# Redesigning a nanobody against a YwqK family antitoxin

Target, a YwqK family antitoxin from Stenotrophomonas: MKNSSLKVVENHFPSGKLESRGTQVDGQWIGIFQRWHESGALFGESEYIDGQLNGMIREWSEDGLLLLSAAVKDGEFHGPYKSWWDSGLLKEEGTFQAGKRIGRYTWYKVDGSVWRSSDIVRD

Starting binder, a nanobody (VHH): QVQLVESGGGLVQAGGSLRLSCAASGRTFSDFIMGWFRQAPGKEREIVGAIGRITPVTYYADSVRGRVTISRDYAQNTVYLQMNSLKPEDTAVYYCAAPEEPKLGITVKPSEYDYWGQGTQVTVSS

The two are predicted to dock like this:
Amino acid sequence: MKNSSLKVVENHFPSGKLESRGTQVDGQWIGIFQRWHESGALFGESEYIDGQLNGMIREWSEDGLLLLSAAVKDGEFHGPYKSWWDSGLLKEEGTFQAGKRIGRYTWYKVDGSVWRSSDIVRD
Amino acid sequence: QVQLVESGGGLVQAGGSLRLSCAASGRTFSDFIMGWFRQAPGKEREIVGAIGRITPVTYYADSVRGRVTISRDYAQNTVYLQMNSLKPEDTAVYYCAAPEEPKLGITVKPSEYDYWGQGTQVTVSS
């Protein structure tokens, strides 16, 4: 057994309902950190490896609609990125690299039409 | 466009408590961090603390650590600053702030925050 301390960390709304939960090893986040709406519906998830965001970040509306799905690496957006309006229509989609948008990136208006689409080049 | 409005400031005696609120409007919390700052007369604006939206990140300046708590109400798009054991040196205008671009990391620099509220005065008498 490693000489590590494992600790579940929770926060609660003033009502006493669970607001967030995650796991730490030696004070560093590991695995999936979750947040909830006060209704009890899932609000968000973020993945941690060795204290850093690595994997996915997701957010949902109180009604269970996916509002954000994005890849993260070493604490920054890195990889596919999608977000949605609360109607369920796409809001943004494209790719990040080291915290910055790259390549084909599209922003949508609330009615689902394209607001802007760009080919973003890193030097 | 994002608007931030602070409220809950006022006059309080040393040792007392206040809860500040920051209501956001315009766009939803597409910003993944929110910060609280303060500025005393004749001093530079300094961070009080910051909180993540989806992630568990929190930060509290050493001058207030153990005496303040930041929390969020996602349904009301509101961030709170609960201040306890207030001291005269906590007298300042308190601001909430948010970056324009998606950021996942906490920063203590005011220059990394793009949207600012008008501020709410907190006065702590001895």

The site spans several target strands and adjoining loops. In the binder's CDR2, R53 pairs with target E59, while I54, T55 and P56 cover a largely hydrophobic surface. CDR1 residue F32 and CDR3 residues P102 and L104 gather around target F77, and binder E101 pairs with target R101.

Numbering is sequential along each chain and follows no antibody scheme. The structures and binding effects, however plausible, are computed rather than measured.

## Step 1: R53N

With R53N, the binder is predicted to bind the target far less avidly. In CDR2, the arginine forms a salt bridge with target E59, lies against F43 and has a backbone hydrogen bond with R35. Asparagine probably lacks the necessary reach and charge, though the variant has no reliable placement to inspect. The starting design stays.

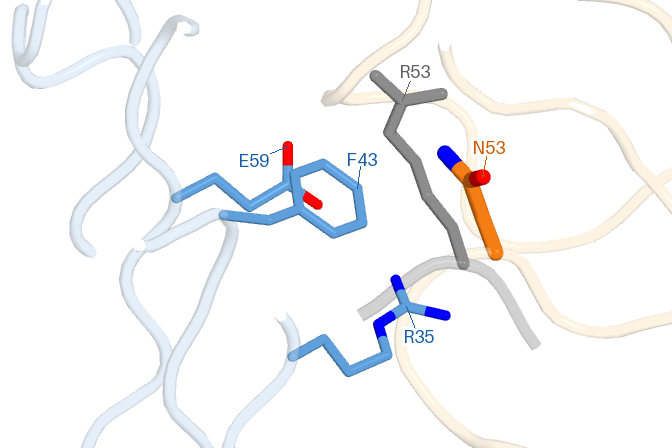
Binder change R53N, with the old side chain gray, the new one orange and target R35, F43 and E59 blue. Here and below, any dashes link polar atoms that lie close in one sampled model; the text counts only contacts that most of the models share.

## Step 2: S30R, T55N and P56V

Following S30R in CDR1 and T55N and P56V in CDR2, the modelled complex is much less stable. The binder shifts, and R30 reaches target E59, F43 and L67, whereas serine only grazes K91. N55 loses threonine's contacts with target R35 and L53. V56 merely brushes target R35, giving up proline's seat on W29, F33 and Y48.

New salt bridges form elsewhere in CDR1, but binder F32 leaves target L68 and F77. The lost packing may outweigh the added charge pairs, although no single change can be blamed. None is kept.

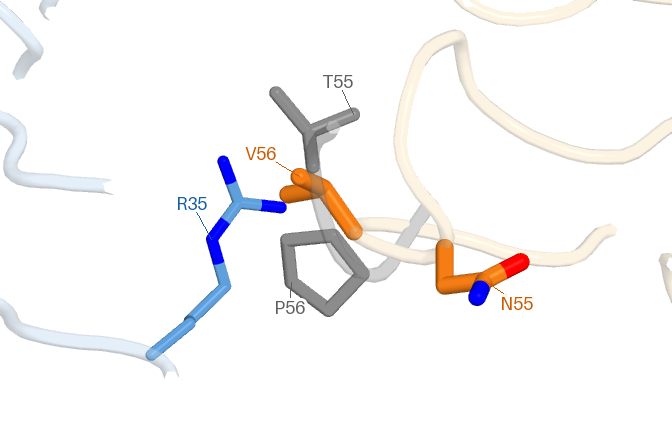
Binder changes T55N and P56V near target R35, with the old binder overlaid on the new pose.

## Step 3: I54N

I54N is tried; binding drops sharply, per model. This CDR2 isoleucine rests on target G44, I57 and E59 and shares a backbone hydrogen bond with R35. The variant cannot be placed with confidence. A polar amide is plausibly costly to bury where a hydrocarbon fits, and I54 stays.

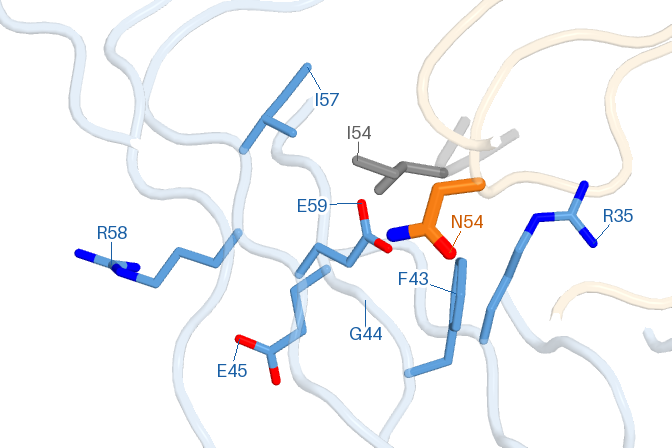
Binder change I54N, overlaid on the earlier pose, among target R35, G44, I57 and E59.

## Step 4: R53Y

With R53Y, the binder appears in the model to bind far less tightly. Tyrosine could in principle preserve arginine's packing against target F43, but it cannot form the salt bridge with E59, and no dependable pose emerges. Since both a small and a large neutral residue fare badly, positive charge likely matters here. R53 stays.

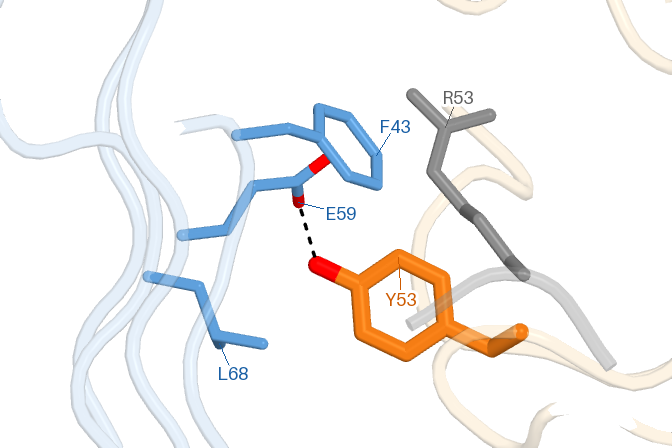
Binder change R53Y beside target F43, E59 and L68.

## Step 5: T55S

With T55S, the binder is expected to bind much less avidly. The CDR2 threonine touches target L53 and has a backbone hydrogen bond with R35. Serine keeps the hydroxyl but loses a methyl group, and the binding mode becomes uncertain. Threonine's branch may both supply packing and shape the loop. The change is dropped.

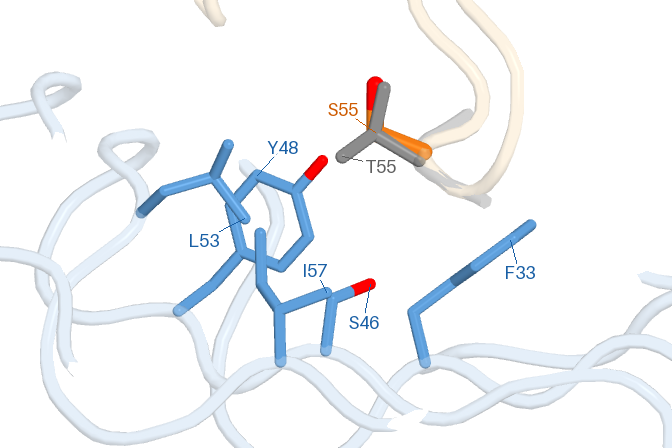
Binder change T55S near target F33, S46, Y48, L53 and I57.

## Step 6: F29S

Following F29S, the predicted complex is more stable. Neither phenylalanine nor serine at this CDR1 position keeps a lasting contact with the target, so contacts do not explain the gain. An effect on loop conformation is possible. The F29S variant becomes the best design so far.

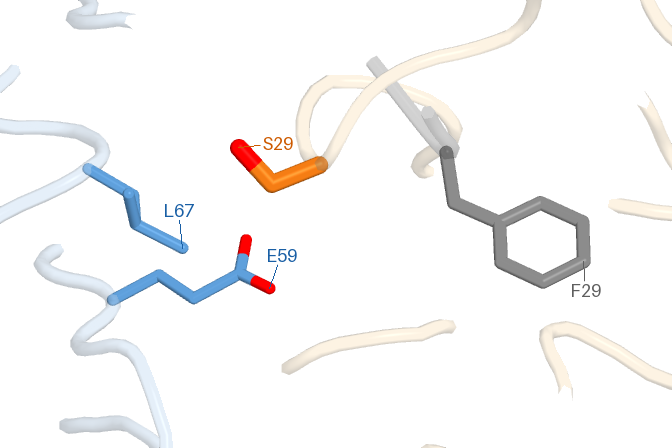
Binder change F29S with target E59 and L67, the old binder overlaid on the new pose.

## Step 7: F32L

F32L is tried; computed binding holds about steady against the best design so far. Leucine in CDR1 covers target L68 and F77, as phenylalanine does. Meanwhile, binder P102 trades target F96 for Y81, and framework Y74 settles against target R35. The patch seems to accept a sizeable hydrophobic group with or without a ring. With no clear gain, F32 stays.

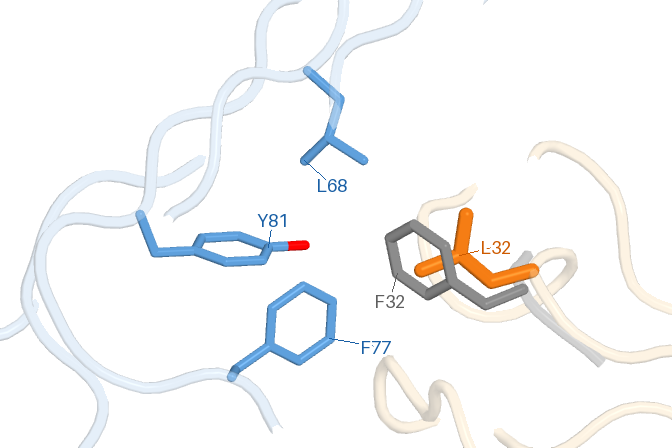
Binder change F32L beside target L68, F77 and Y81.

## Step 8: I54F

With I54F, the modelled binder appears to bind much less tightly. The ring still touches target I57 and E59 and now reaches L68, but the contact with G44 and the backbone hydrogen bond with R35 disappear. Binder P56 also comes away from target Y48. Hydrophobicity alone seems insufficient, as the bulkier group probably pushes CDR2 out of position. I54 stays.

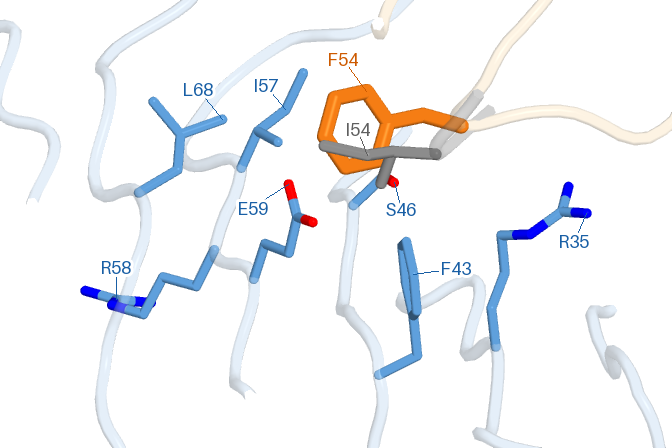
Binder change I54F among target R35, I57, E59 and L68.

## Step 9: P56T

With P56T, the binder is predicted to bind far less avidly. The CDR2 proline nestles against the aromatic target residues W29, F33 and Y48, whereas the threonine variant finds no convincing position. Proline stacks well on aromatic rings and restricts the backbone, and losing either property could account for the drop. P56 stays.

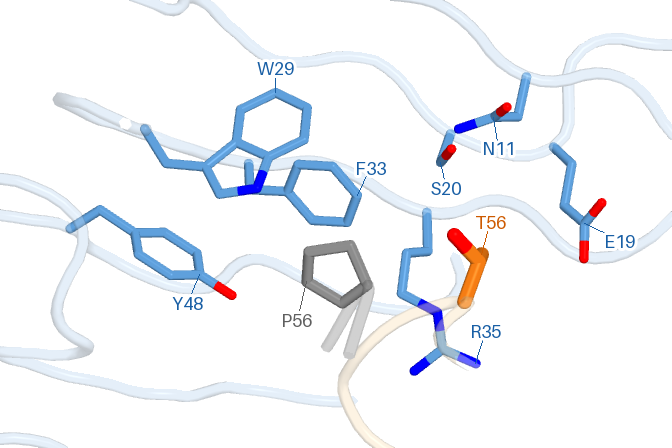
Binder change P56T near target W29, F33, R35 and Y48.

## Step 10: R53E, I54V and L104A

Following R53E, I54V and L104A, the computed complex is far less stable. In CDR2, glutamate reverses the charge that faces target E59, and valine shortens the side chain over G44 and I57. In CDR3, alanine removes most of the group touching target L53, E76 and F77. Any of these could hurt, but their effects cannot be separated and the new contacts are uncertain. All are discarded.

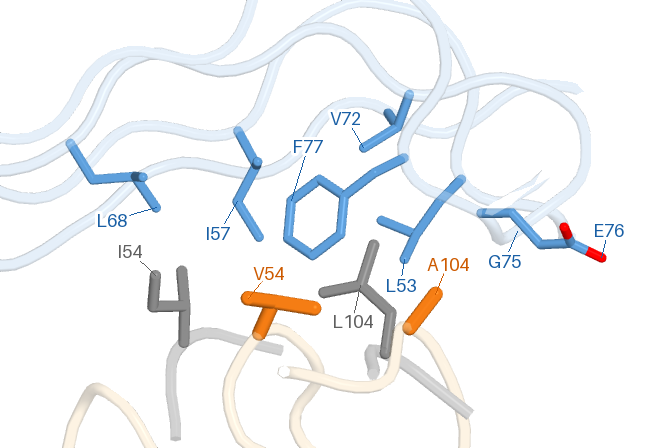
Binder changes I54V and L104A, overlaid on the earlier pose, near target L53, I57, E76 and F77.

## Step 11: S30Q, I54K and P56W

S30Q, I54K and P56W are tried together; binding falls steeply, per model. Binder S30 has no regular partner to lose, and the variant yields no trustworthy pose. Lysine may bury a charge by target I57, and tryptophan may crowd target W29, F33 and Y48, but neither effect is isolated. The best design so far is unchanged.

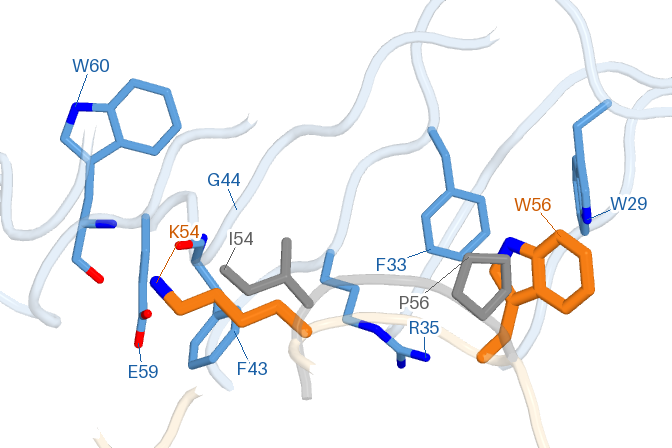
Binder changes I54K and P56W, overlaid on the earlier pose, near target W29, F33, G44 and E59.

## Step 12: L104N

With L104N, the binder appears to bind far less tightly in the prediction. This CDR3 leucine sits against target L53, E76 and F77, while the variant's placement is unresolved. Asparagine is similar in shape but polar, which suggests that this spot needs a nonpolar side chain. L104 stays.

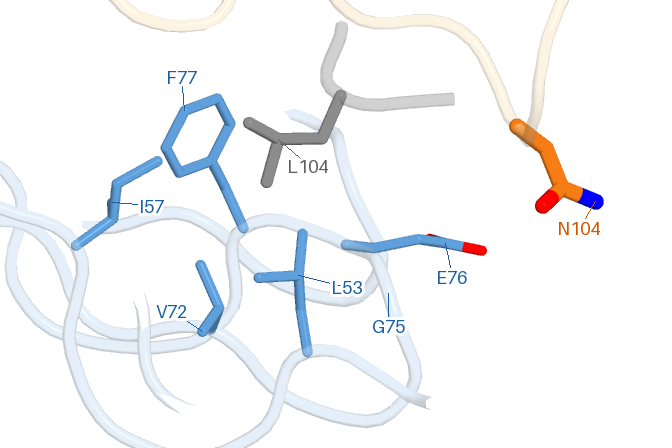
Binder change L104N, overlaid on the earlier pose, among target L53, V72, E76 and F77.

## Step 13: G105L

With G105L, the binder is expected to bind more avidly. The CDR3 glycine makes no persistent contact, whereas leucine lies against target loop residues G75 and E76. Binder L104 gives up its own contact with target E76, and binder Y74 gains packing against target R35. Covering more of the target loop probably explains the gain. G105L joins F29S in the best design so far.

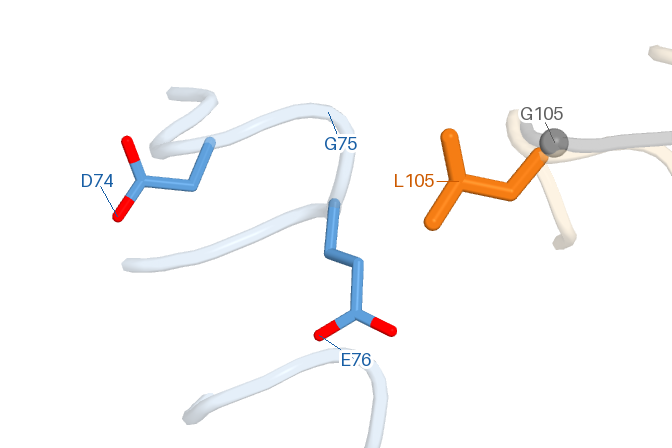
Binder change G105L beside target D74, G75 and E76.

## Step 14: F32S

Following F32S, the modelled complex is less stable. Serine loses the ring's contacts with target L68 and F77. Binder P102 also leaves target F96 and R101, although binder L104 regains target E76. Since leucine is tolerated at position 32, the likely cause is lost hydrophobic bulk. F32 stays.

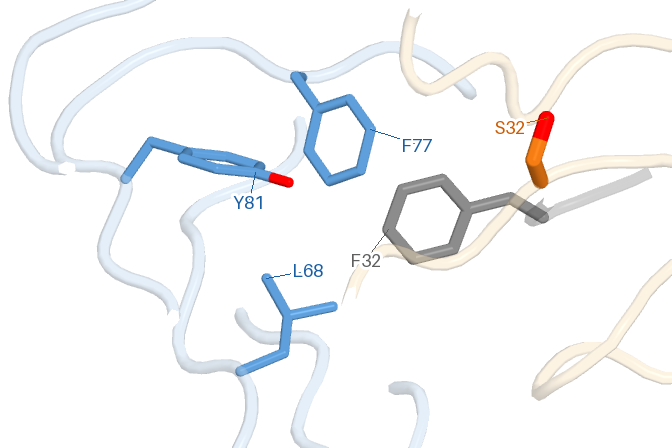
Binder change F32S near target L68, F77 and Y81.

## Step 15: S30D, G52V and V57T

S30D, G52V and V57T are tried together; binding rises, per model. In CDR1, where serine has no stable partner, aspartate forms a salt bridge with target K91 and hydrogen bonds with Y81 and S83. It also touches target E92 and shares a backbone hydrogen bond with it, despite their like charges. In CDR2, position 52 stays clear of the target, and T57 now just grazes target Y48.

Elsewhere, binder L104 regains target E76, binder R53 and Y74 lose hydrogen bonds with target R35, and R53 leaves target F43. The polar network around D30 is the most visible addition, but the gain belongs to the changes as a group. All are kept.

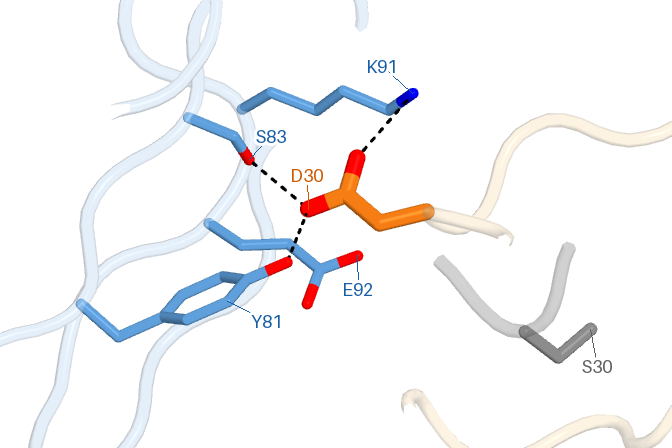
Binder change S30D among target Y81, S83, K91 and E92, with the old binder overlaid on the new pose.

## The resulting design

The best design overall carries F29S, S30D, G52V, V57T and G105L. It is predicted to bind far better than the starting nanobody, with a confidently modelled interface.

Final sequence: QVQLVESGGGLVQAGGSLRLSCAASGRTSDDFIMGWFRQAPGKEREIVGAIVRITPTTYYADSVRGRVTISRDYAQNTVYLQMNSLKPEDTAVYYCAAPEEPKLLITVKPSEYDYWGQGTQVTVSS

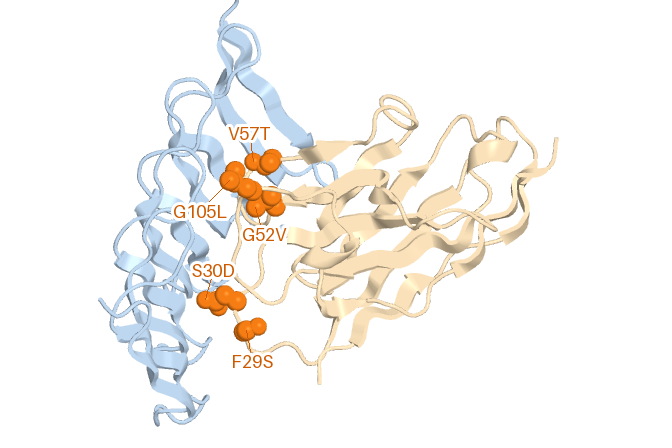
The final complex, with the target pale blue, the binder pale orange and side chains that differ from the start as orange spheres.

## What this target wants from a binder

The predictions favor a closely fitted CDR2. Binder R53 supplies a positive charge for target E59, and I54 a branched hydrocarbon for target G44 and I57. Binder T55 meets target L53, and P56 fits the aromatic cluster of target W29, F33 and Y48. Backbone hydrogen bonds tie this stretch to target R35.

Around target F77, they favor hydrophobic bulk: phenylalanine or leucine at binder position 32, leucine at 104, and another leucine at 105 to cover target G75 and E76. Serine is preferred to phenylalanine at binder position 29, for unclear reasons. Aspartate at 30 appears to suit target Y81, S83 and K91, though it is tested only alongside G52V and V57T.

The predictions argue against removing the charge at binder position 53, placing polar or aromatic groups at 54, trimming T55, replacing P56, or making positions 32 and 104 polar.